Researcher: The target is the minor capsid protein of Enterococcus hulanensis, or possibly one domain of it.

Target sequence: MDFLDRLNDSINSIPNLPVKIKKGYLSEKESLAIYSLPGGRVTQRFYDGSKEETLNYEIGMKSEDGVKVETTLREISDFIENLAELKSRNGSFSFMNISIASKPFIGPTETQDWFVFLLEIQAKIITY

Starting binder sequence: DKKLEKLERKFKILQNIAKFIIYLMRQFEQEGDEIYARWIKIMLEQFRKNAEEFIRMAEELLQ

Modelled complex:
């Protein structure tokens, strides 16, 4: 199921994005990452064996430049709020909608020289 | 040599915190959202801690 790959491709198409989003965790350097959160569920099952489900993700950005972190996540948040369509390359999902579950907020840092902001999103899709 | 590099690094951190504080103050002035005031307080505390460390590191170089 290629939903997250297509979402990342779409986010990475944002003009002047300072760093590409990648699946996984924030690195030791400036990075932008997306990873799954708990609380996703099947909300409906259909006769053909397909299902409607919610998926929860967190997007984090880390940089020594706090303005860059806040503005980048705000731009991604705005982009996601206006995302109307996302197509699977292999027919594994149909897009229903995506929303901002939590506006950008300051995330935990272990050092004083990095800024981390976090953004929480929820997608609703049909998987086949 | 390496001690001076660490001091220069700390100065960069202070610059970045200060730039972010000023940015947040402008956002607070424009939008009035109390979240910016909360973030500013957090950043001011981080600035103070890094500034104290900078002074200690500079004093070490005098020895």
């Amino acid at each position: 199921m290629d939903f997250l790959d297509r979402l990342n491709d779409s986010i990475n198409s944002i003009p002047n994005l300072p760093v590409k989003i990648k699946k996984g965790y924030l690195s030791e350097k400036e990075s932008l990452a997306i990873y799954s959160l708990p609380g996703g569920r099947v909300t409906q099952r259909f006769y053909d064996g397909s299902k409607e489900e919610t998926l929860n993700y967190e997007i984090g950005m880390k940089s020594e430049d706090g303005v860059k972190v806040e503005t980048t996540l705000r731009e991604i948040s705005d982009f996601i709020e206006n995302l109307a369509e996302l197509k699977s390359r292999n027919g594994s999902f149909s897009f229903m909608n995506i929303s901002i579950a939590s506006k950008p907020f300051i995330g935990p840092t272990e050092t004083q020289d990095w800024f981390v902001f976090l953004l929480e999103i929820q997608a609703k899709i049909i998987t086949y | 040599d390496k001690k001076l590099e660490k001091l220069e690094r700390k100065f960069k951190i202070l610059q970045n915190i200060a730039k972010f504080i000023i940015y947040l103050m402008r956002q607070f002035e424009q939008e009035g959202d109390e979240i910016y005031a909360r973030w500013i307080k957090i950043m001011l505390e981080q600035f103070r801690k890094n500034a104290e460390e900078f002074i200690r590191m500079a004093e070490e170089l005098l020895q």

Modeller: All structures and changes in binding here are computer predictions, with nothing measured in the lab.

Researcher: Round 1 makes I13F+Q27L+I42T in the binder. How does it fare?

Modeller: It is predicted to be advantageous and becomes the parent, the design that new mutations build on. The starting binder has no reliable placement on the target, whereas this one settles. In the binder's first helix, Phe13 lies against the target's Asp113, Trp114 and Phe115, and Leu27 grazes Glu70 and Arg74. In its second helix, Thr42 meets the target's Ile106. An aromatic ring plausibly suits that partly aromatic patch, but the three mutations share the credit.

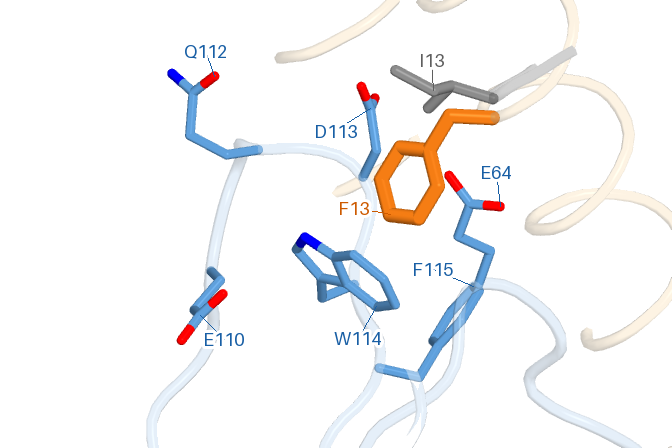
I13F near the target's Asp113, Trp114 and Phe115, with the old side chain in gray, the new one in orange and target residues in blue. Each close-up shows one of several predicted models, with close polar atoms joined by dashes; the text goes by what most predictions agree on, which may be fewer bonds.

Researcher: What about F13I+W39Q in round 2?

Modeller: It underperforms in silico and is dropped. Besides undoing Phe13, it removes the binder's Trp39, whose broad ring covers the target's Pro104, Phe105, Ile106 and Phe117. The model can no longer place the binder with confidence. Losing two aromatic anchors is a likely reason, though their effects can't be separated.

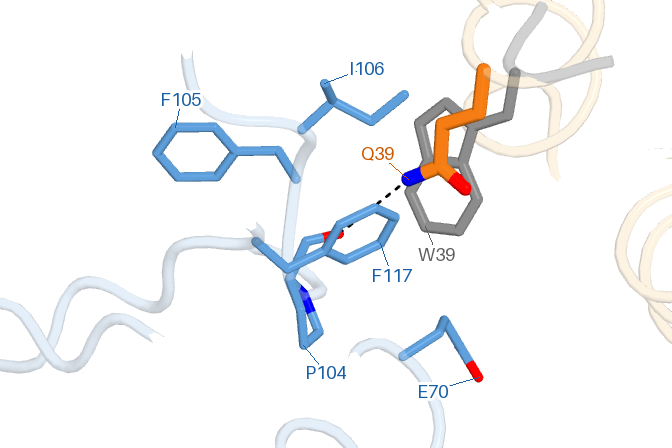
W39Q with the target's Pro104, Phe105, Ile106 and Phe117.

Researcher: And W39N alone, in round 3?

Modeller: That is predicted to be damaging, so Trp39 stays. Even with Phe13 present, the binding position becomes uncertain. This parent seems to depend on tryptophan covering the hydrophobic patch, which a small, polar asparagine cannot do as fully.

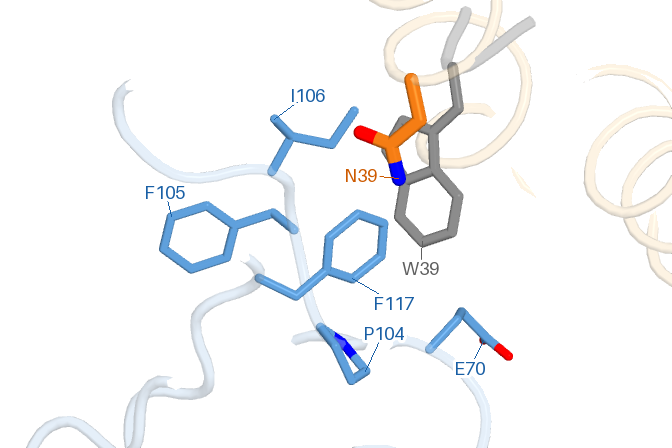
W39N beside the target's Pro104, Phe105, Ile106 and Phe117.

Researcher: Round 4 tries I22N, in the first helix. What happens?

Modeller: The binder is more likely to bind, by the model, and Asn22 is carried forward. Neither isoleucine nor asparagine makes a lasting contact with the target here, so the contacts don't explain the gain.

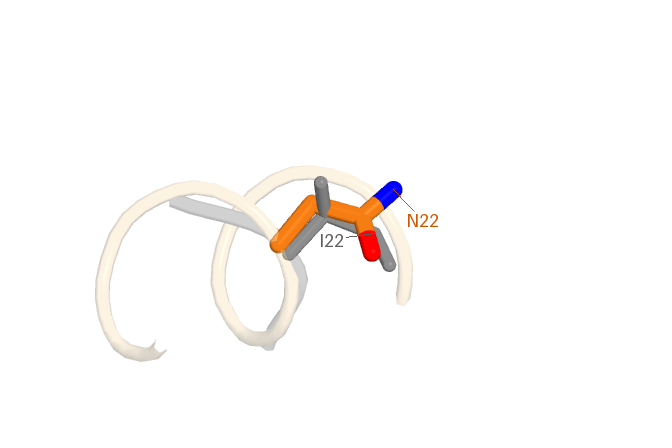
I22N, with no target residue near enough to draw.

Researcher: How does M43A, in the second helix, do in round 5?

Modeller: It outperforms the parent in silico and is kept. Met43 rests on the target's Phe115, while alanine makes no consistent contact. Elsewhere, the binder's Gln46 gains hydrogen bonds to the backbone of the target's Gln112 and Trp114, and Phe13 reaches the target's Glu64, although the binder's Phe20 loses touch with Glu70. Trimming the long methionine may let the helix sit more comfortably against that loop.

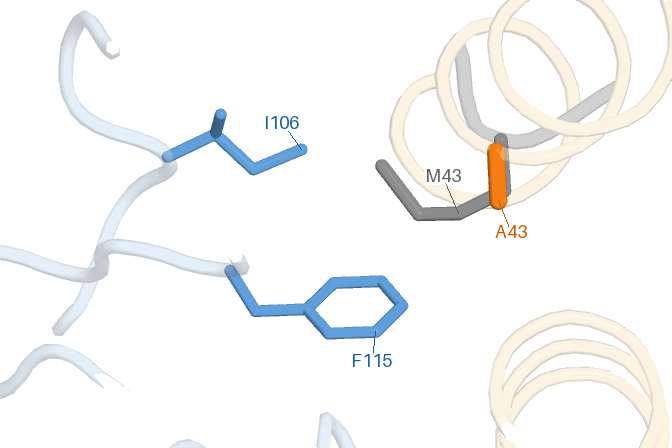
M43A near the target's Ile106 and Phe115.

Researcher: Round 6 brings Y23H, in the first helix. What is the result?

Modeller: It is predicted to be beneficial and joins the parent. Tyr23 lies on Val67, Glu70 and Thr71 of a target helix and hydrogen-bonds to Glu70. Histidine gives up Thr71 but keeps the rest, including the hydrogen bond. Its shorter ring may offer that bond at a distance that suits the fit better.

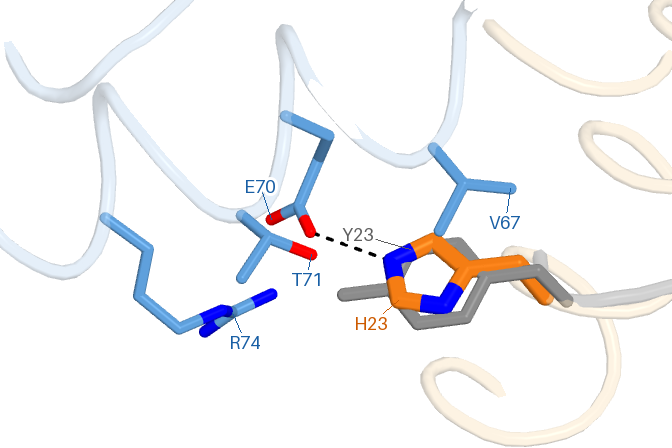
Y23H with the target's Val67, Glu70, Thr71 and Arg74.

Researcher: What does N16A do in round 7?

Modeller: It leaves the binder less likely to bind, by the model, so Asn16 is retained. This first-helix asparagine hydrogen-bonds to the backbone of the target's Glu64, whereas alanine only brushes Glu64 and Phe115. Alanine generally favors helices, but a methyl group cannot replace that bond and fills less space, which probably accounts for the loss.

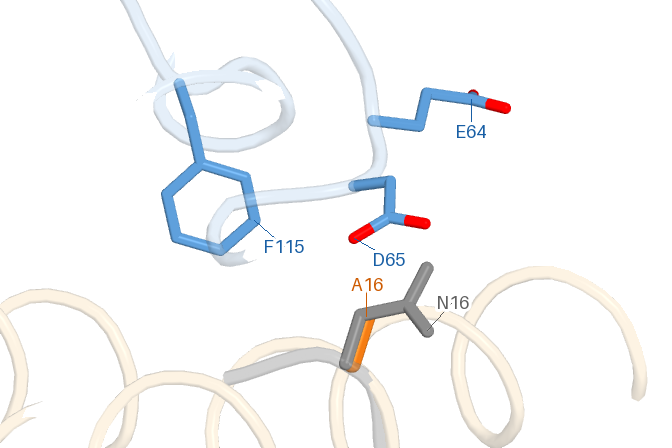
N16A beside the target's Glu64, Asp65 and Phe115.

Researcher: Round 8 combines F13E+K49L. How does that go?

Modeller: It is predicted to be severely deleterious and is discarded. In the parent, Phe13 touches the target's Glu64 and the stretch from Gln112 to Phe115, while Lys49, in the second helix, leans on Gln112. The mutant has no dependable placement. Glutamate removes the ring and would put a negative charge near the acidic Glu64 and Asp113. That is a plausible cause, but K49L may contribute too.

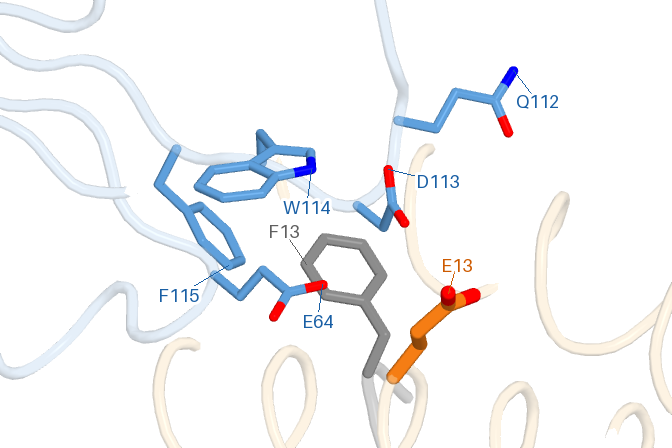
F13E with the target's Glu64, Gln112, Asp113, Trp114 and Phe115.

Researcher: Round 9 applies W39N to the current parent. What comes of it?

Modeller: It underperforms by a wide margin in silico, and the parent stands. This time the binder does find a position. Asn39 hydrogen-bonds to the backbone of the target's Ile106 and touches Ile106 and Phe117, but leaves Pro104 and Phe105.

The binder's Phe20 picks up Ile106, Leu27 meets Glu70, and Glu31 forms a salt bridge with the target's Lys103. Meanwhile, Phe13 loses Glu64 and Gln46 loses both backbone hydrogen bonds. The binder appears to shift, with the new contacts failing to make up for the old.

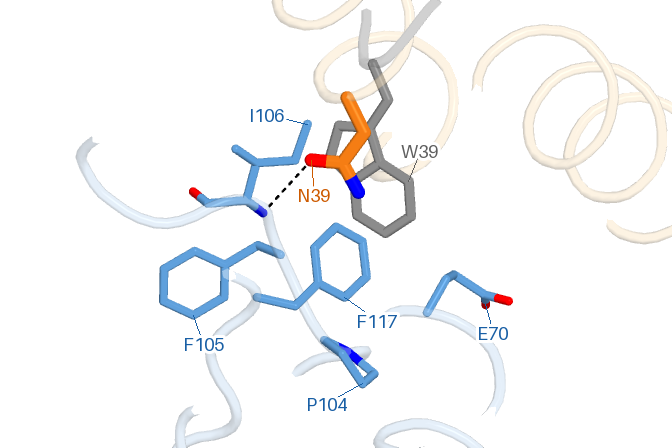
W39N and the target's Pro104, Phe105, Ile106 and Phe117.

Researcher: And F20L+W39N, in round 10?

Modeller: The pair is predicted to be advantageous and gives a new parent. Leu20, in the first helix, touches the same target residues as phenylalanine: Gly66, Phe115 and Phe117. Asn39 still rests on Ile106 and now hydrogen-bonds to the backbone of both Pro104 and Ile106.

The binder's Glu31 pairs with Lys103, and Asn16 packs against Phe115. Its Lys10 trades a salt bridge with Asp113 for a hydrogen bond to Gln112, while Phe13 lets go of Glu64 and Trp114.

Only F20L separates this design from round 9, so leucine makes the difference when Asn39 is present. Perhaps the smaller side chain lets asparagine approach the target's backbone at a better angle. How F20L would fare alongside Trp39 is unknown.

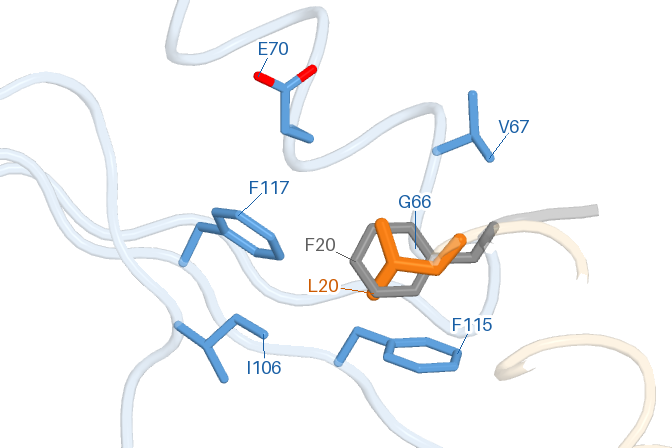
F20L with the target's Gly66, Ile106, Phe115 and Phe117.

Researcher: Round 11 puts R9K+R26D into the first helix. What is the prediction?

Modeller: The pair is predicted to be neutral and isn't adopted. Arg9 only skims the target's Asp113, whereas lysine forms a salt bridge with it, and Phe13 regains Trp114. Position 26 has no stable target contact with either charge. A salt bridge at the rim may add little because water competes for both partners.

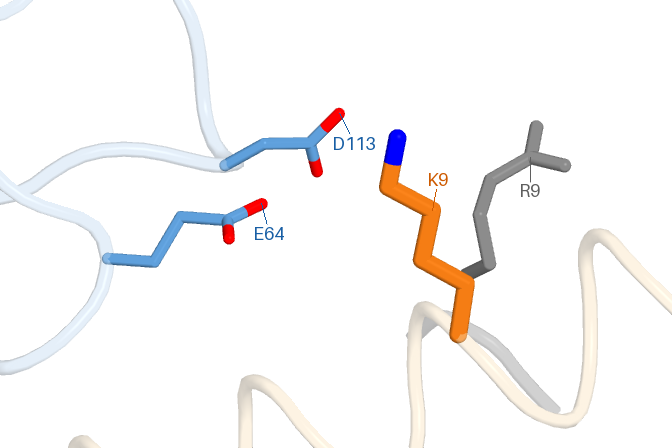
R9K near the target's Glu64 and Asp113.

Researcher: How about Q15V+I35N+A51S in round 12?

Modeller: They are predicted to be tolerated, with no clear gain, so the parent is unchanged. Binder positions 15 and 51 stay off the interface. In the second helix, Asn35 keeps isoleucine's contact with the target's Lys103 and adds a hydrogen bond to the backbone of Pro104.

The binder's Asp33 goes from packing against Lys103 to forming a salt bridge with it, replacing Glu31. Its Tyr36 gains the target's Arg74, while Leu20 loses Gly66. These exchanges seem to cancel out.

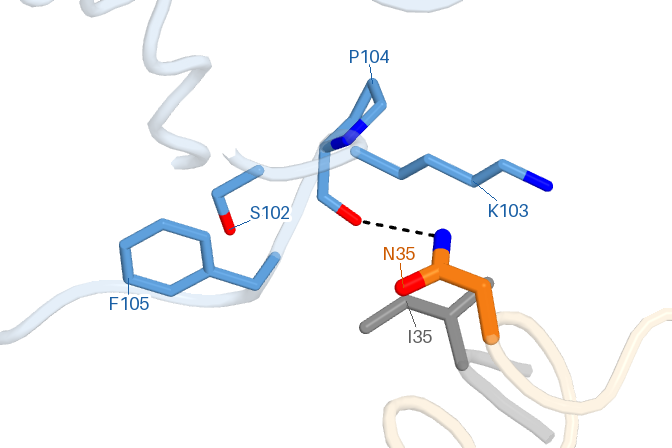
I35N beside the target's Ser102, Lys103, Pro104 and Phe105.

Researcher: Round 13 tries E5K. What follows?

Modeller: The binder is about as likely to bind as before, by the model, and Glu5 stays. Early in the first helix, neither side chain holds on to the target, which may be why reversing the charge matters so little.

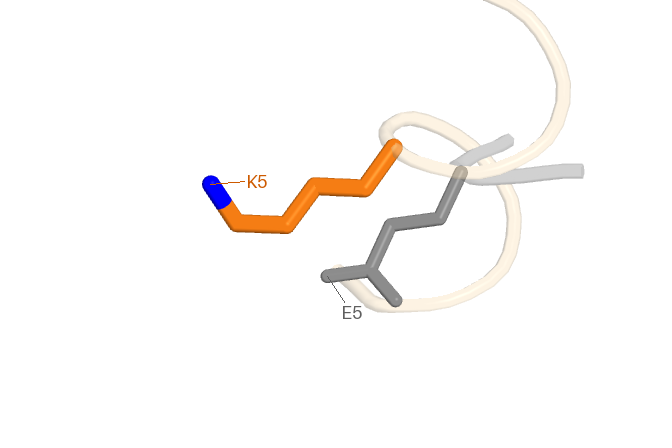
E5K, with no target residue close enough to show.

Researcher: What does I35N do by itself in round 14?

Modeller: It matches the parent in silico and isn't kept. Asn35 again touches the target's Lys103 and bonds to the Pro104 backbone. Asp33 again takes over the salt bridge from Glu31, and Tyr36 reaches Arg74, so those changes can be traced to I35N. Here the binder's Lys10 also loses its bond to Gln112. An extra hydrogen bond need not help when others are given up.

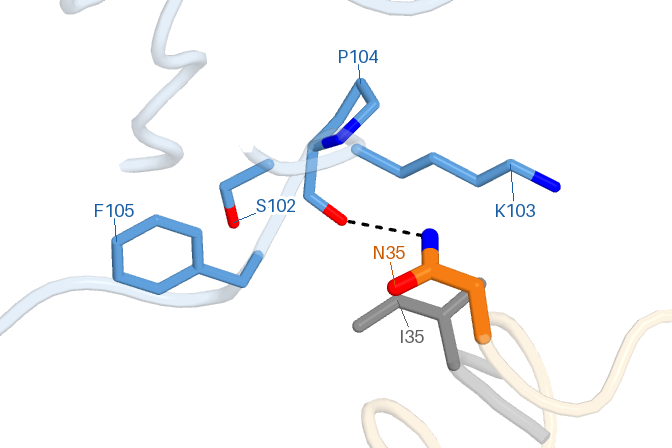
I35N with the target's loop from Ser102 to Phe105.

Researcher: And K2E in round 15?

Modeller: It is predicted to be neutral, so Lys2 remains. At the binder's N-terminal tip, neither lysine nor glutamate has a regular partner on the target.

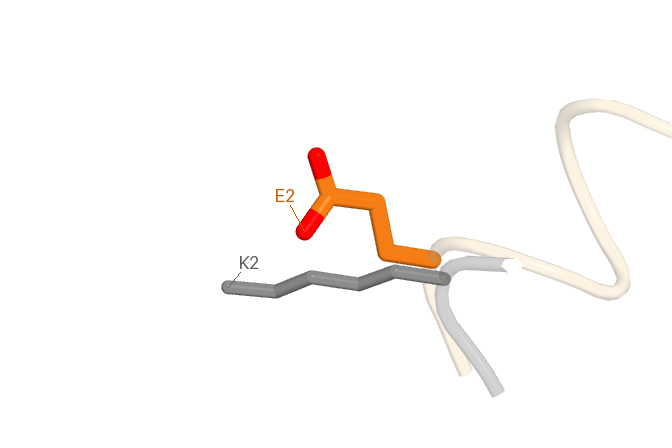
K2E, with no target residue within drawing range.

Researcher: Round 16 makes Q30E. How does it compare?

Modeller: It performs much like the parent in silico and is left out. Near the end of the first helix, glutamine makes no persistent target contact, and the similarly sized but charged glutamate finds none either.

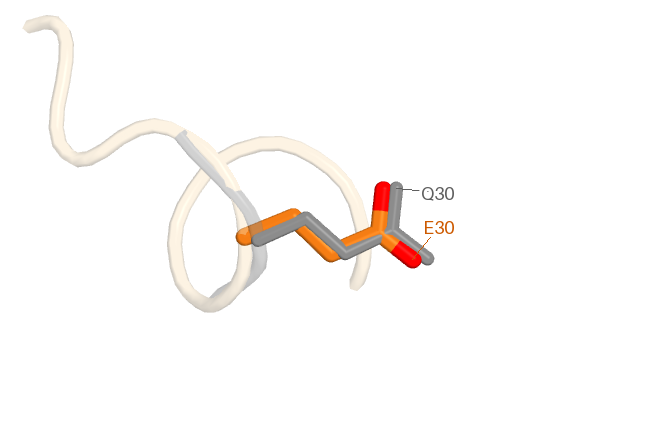
Q30E, with no target residue near enough to appear.

Researcher: What about M25I in round 17?

Modeller: It is predicted to be tolerated without benefit, and Met25 stays. This swaps one hydrophobic side chain for another in the first helix, and neither engages the target.

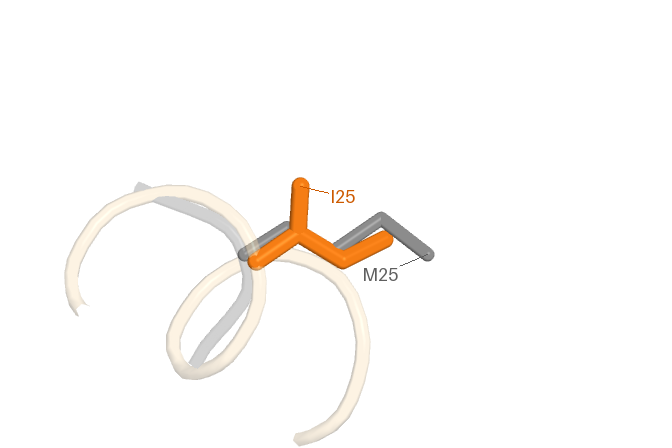
M25I, with no target residue close enough to include.

Researcher: Which design is best overall?

Modeller: The one from round 10, carrying I13F+F20L+I22N+Y23H+Q27L+W39N+I42T+M43A. It is far more likely to bind than the starting design, by the model, and its predicted interface is confident.

Its sequence is: DKKLEKLERKFKFLQNIAKLINHLMRLFEQEGDEIYARNIKTALEQFRKNAEEFIRMAEELLQ

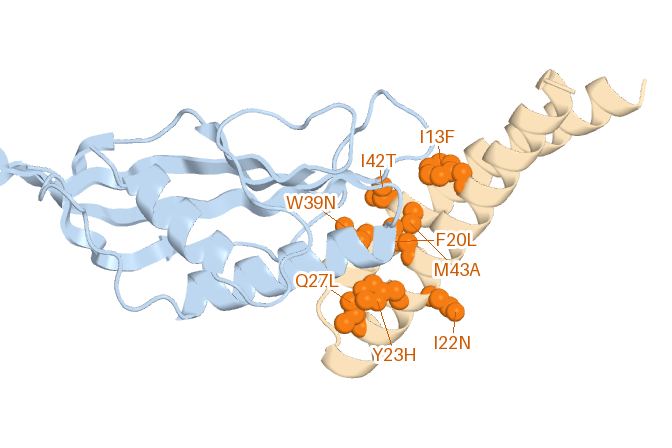
The whole final complex, with the target in pale blue, the binder in pale orange and side chains that differ from the start as orange spheres.

Researcher: What does this target want from a binder?

Modeller: The predictions favor nonpolar packing around the target's Phe115 and Phe117, bordered by well-placed polar groups. The binder's Phe13, Asn16, Ile17 and Leu20 gather on Phe115, with Leu20 also reaching Gly66 and Phe117. Position 13 appears to suit an aromatic ring, though it never changes alone, and position 16 prefers asparagine to alanine. At position 23, histidine is favored over tyrosine for packing on Val67 and hydrogen-bonding to Glu70, with Leu27 nearby on Arg74.

Along the target's loop from Lys103 to Ile106, position 39 works either as a tryptophan covering the hydrophobic patch or, better, as a backbone-bonding asparagine accompanied by Leu20. Thr42 adds packing on Ile106, and position 43 does better as a small alanine. At the edges, the binder's acidic Glu31 pairs with Lys103, which Asp33, Ile35 and Tyr36 also touch, and Lys10 bonds to Gln112. Asn22 is favored for reasons the contacts don't reveal.

The predictions argue against Asn39 while Phe20 remains, against alanine at 16, and probably against an acid at 13. Rearranging salt bridges at the rim, or changing charges away from the interface, brings no predicted gain in binding.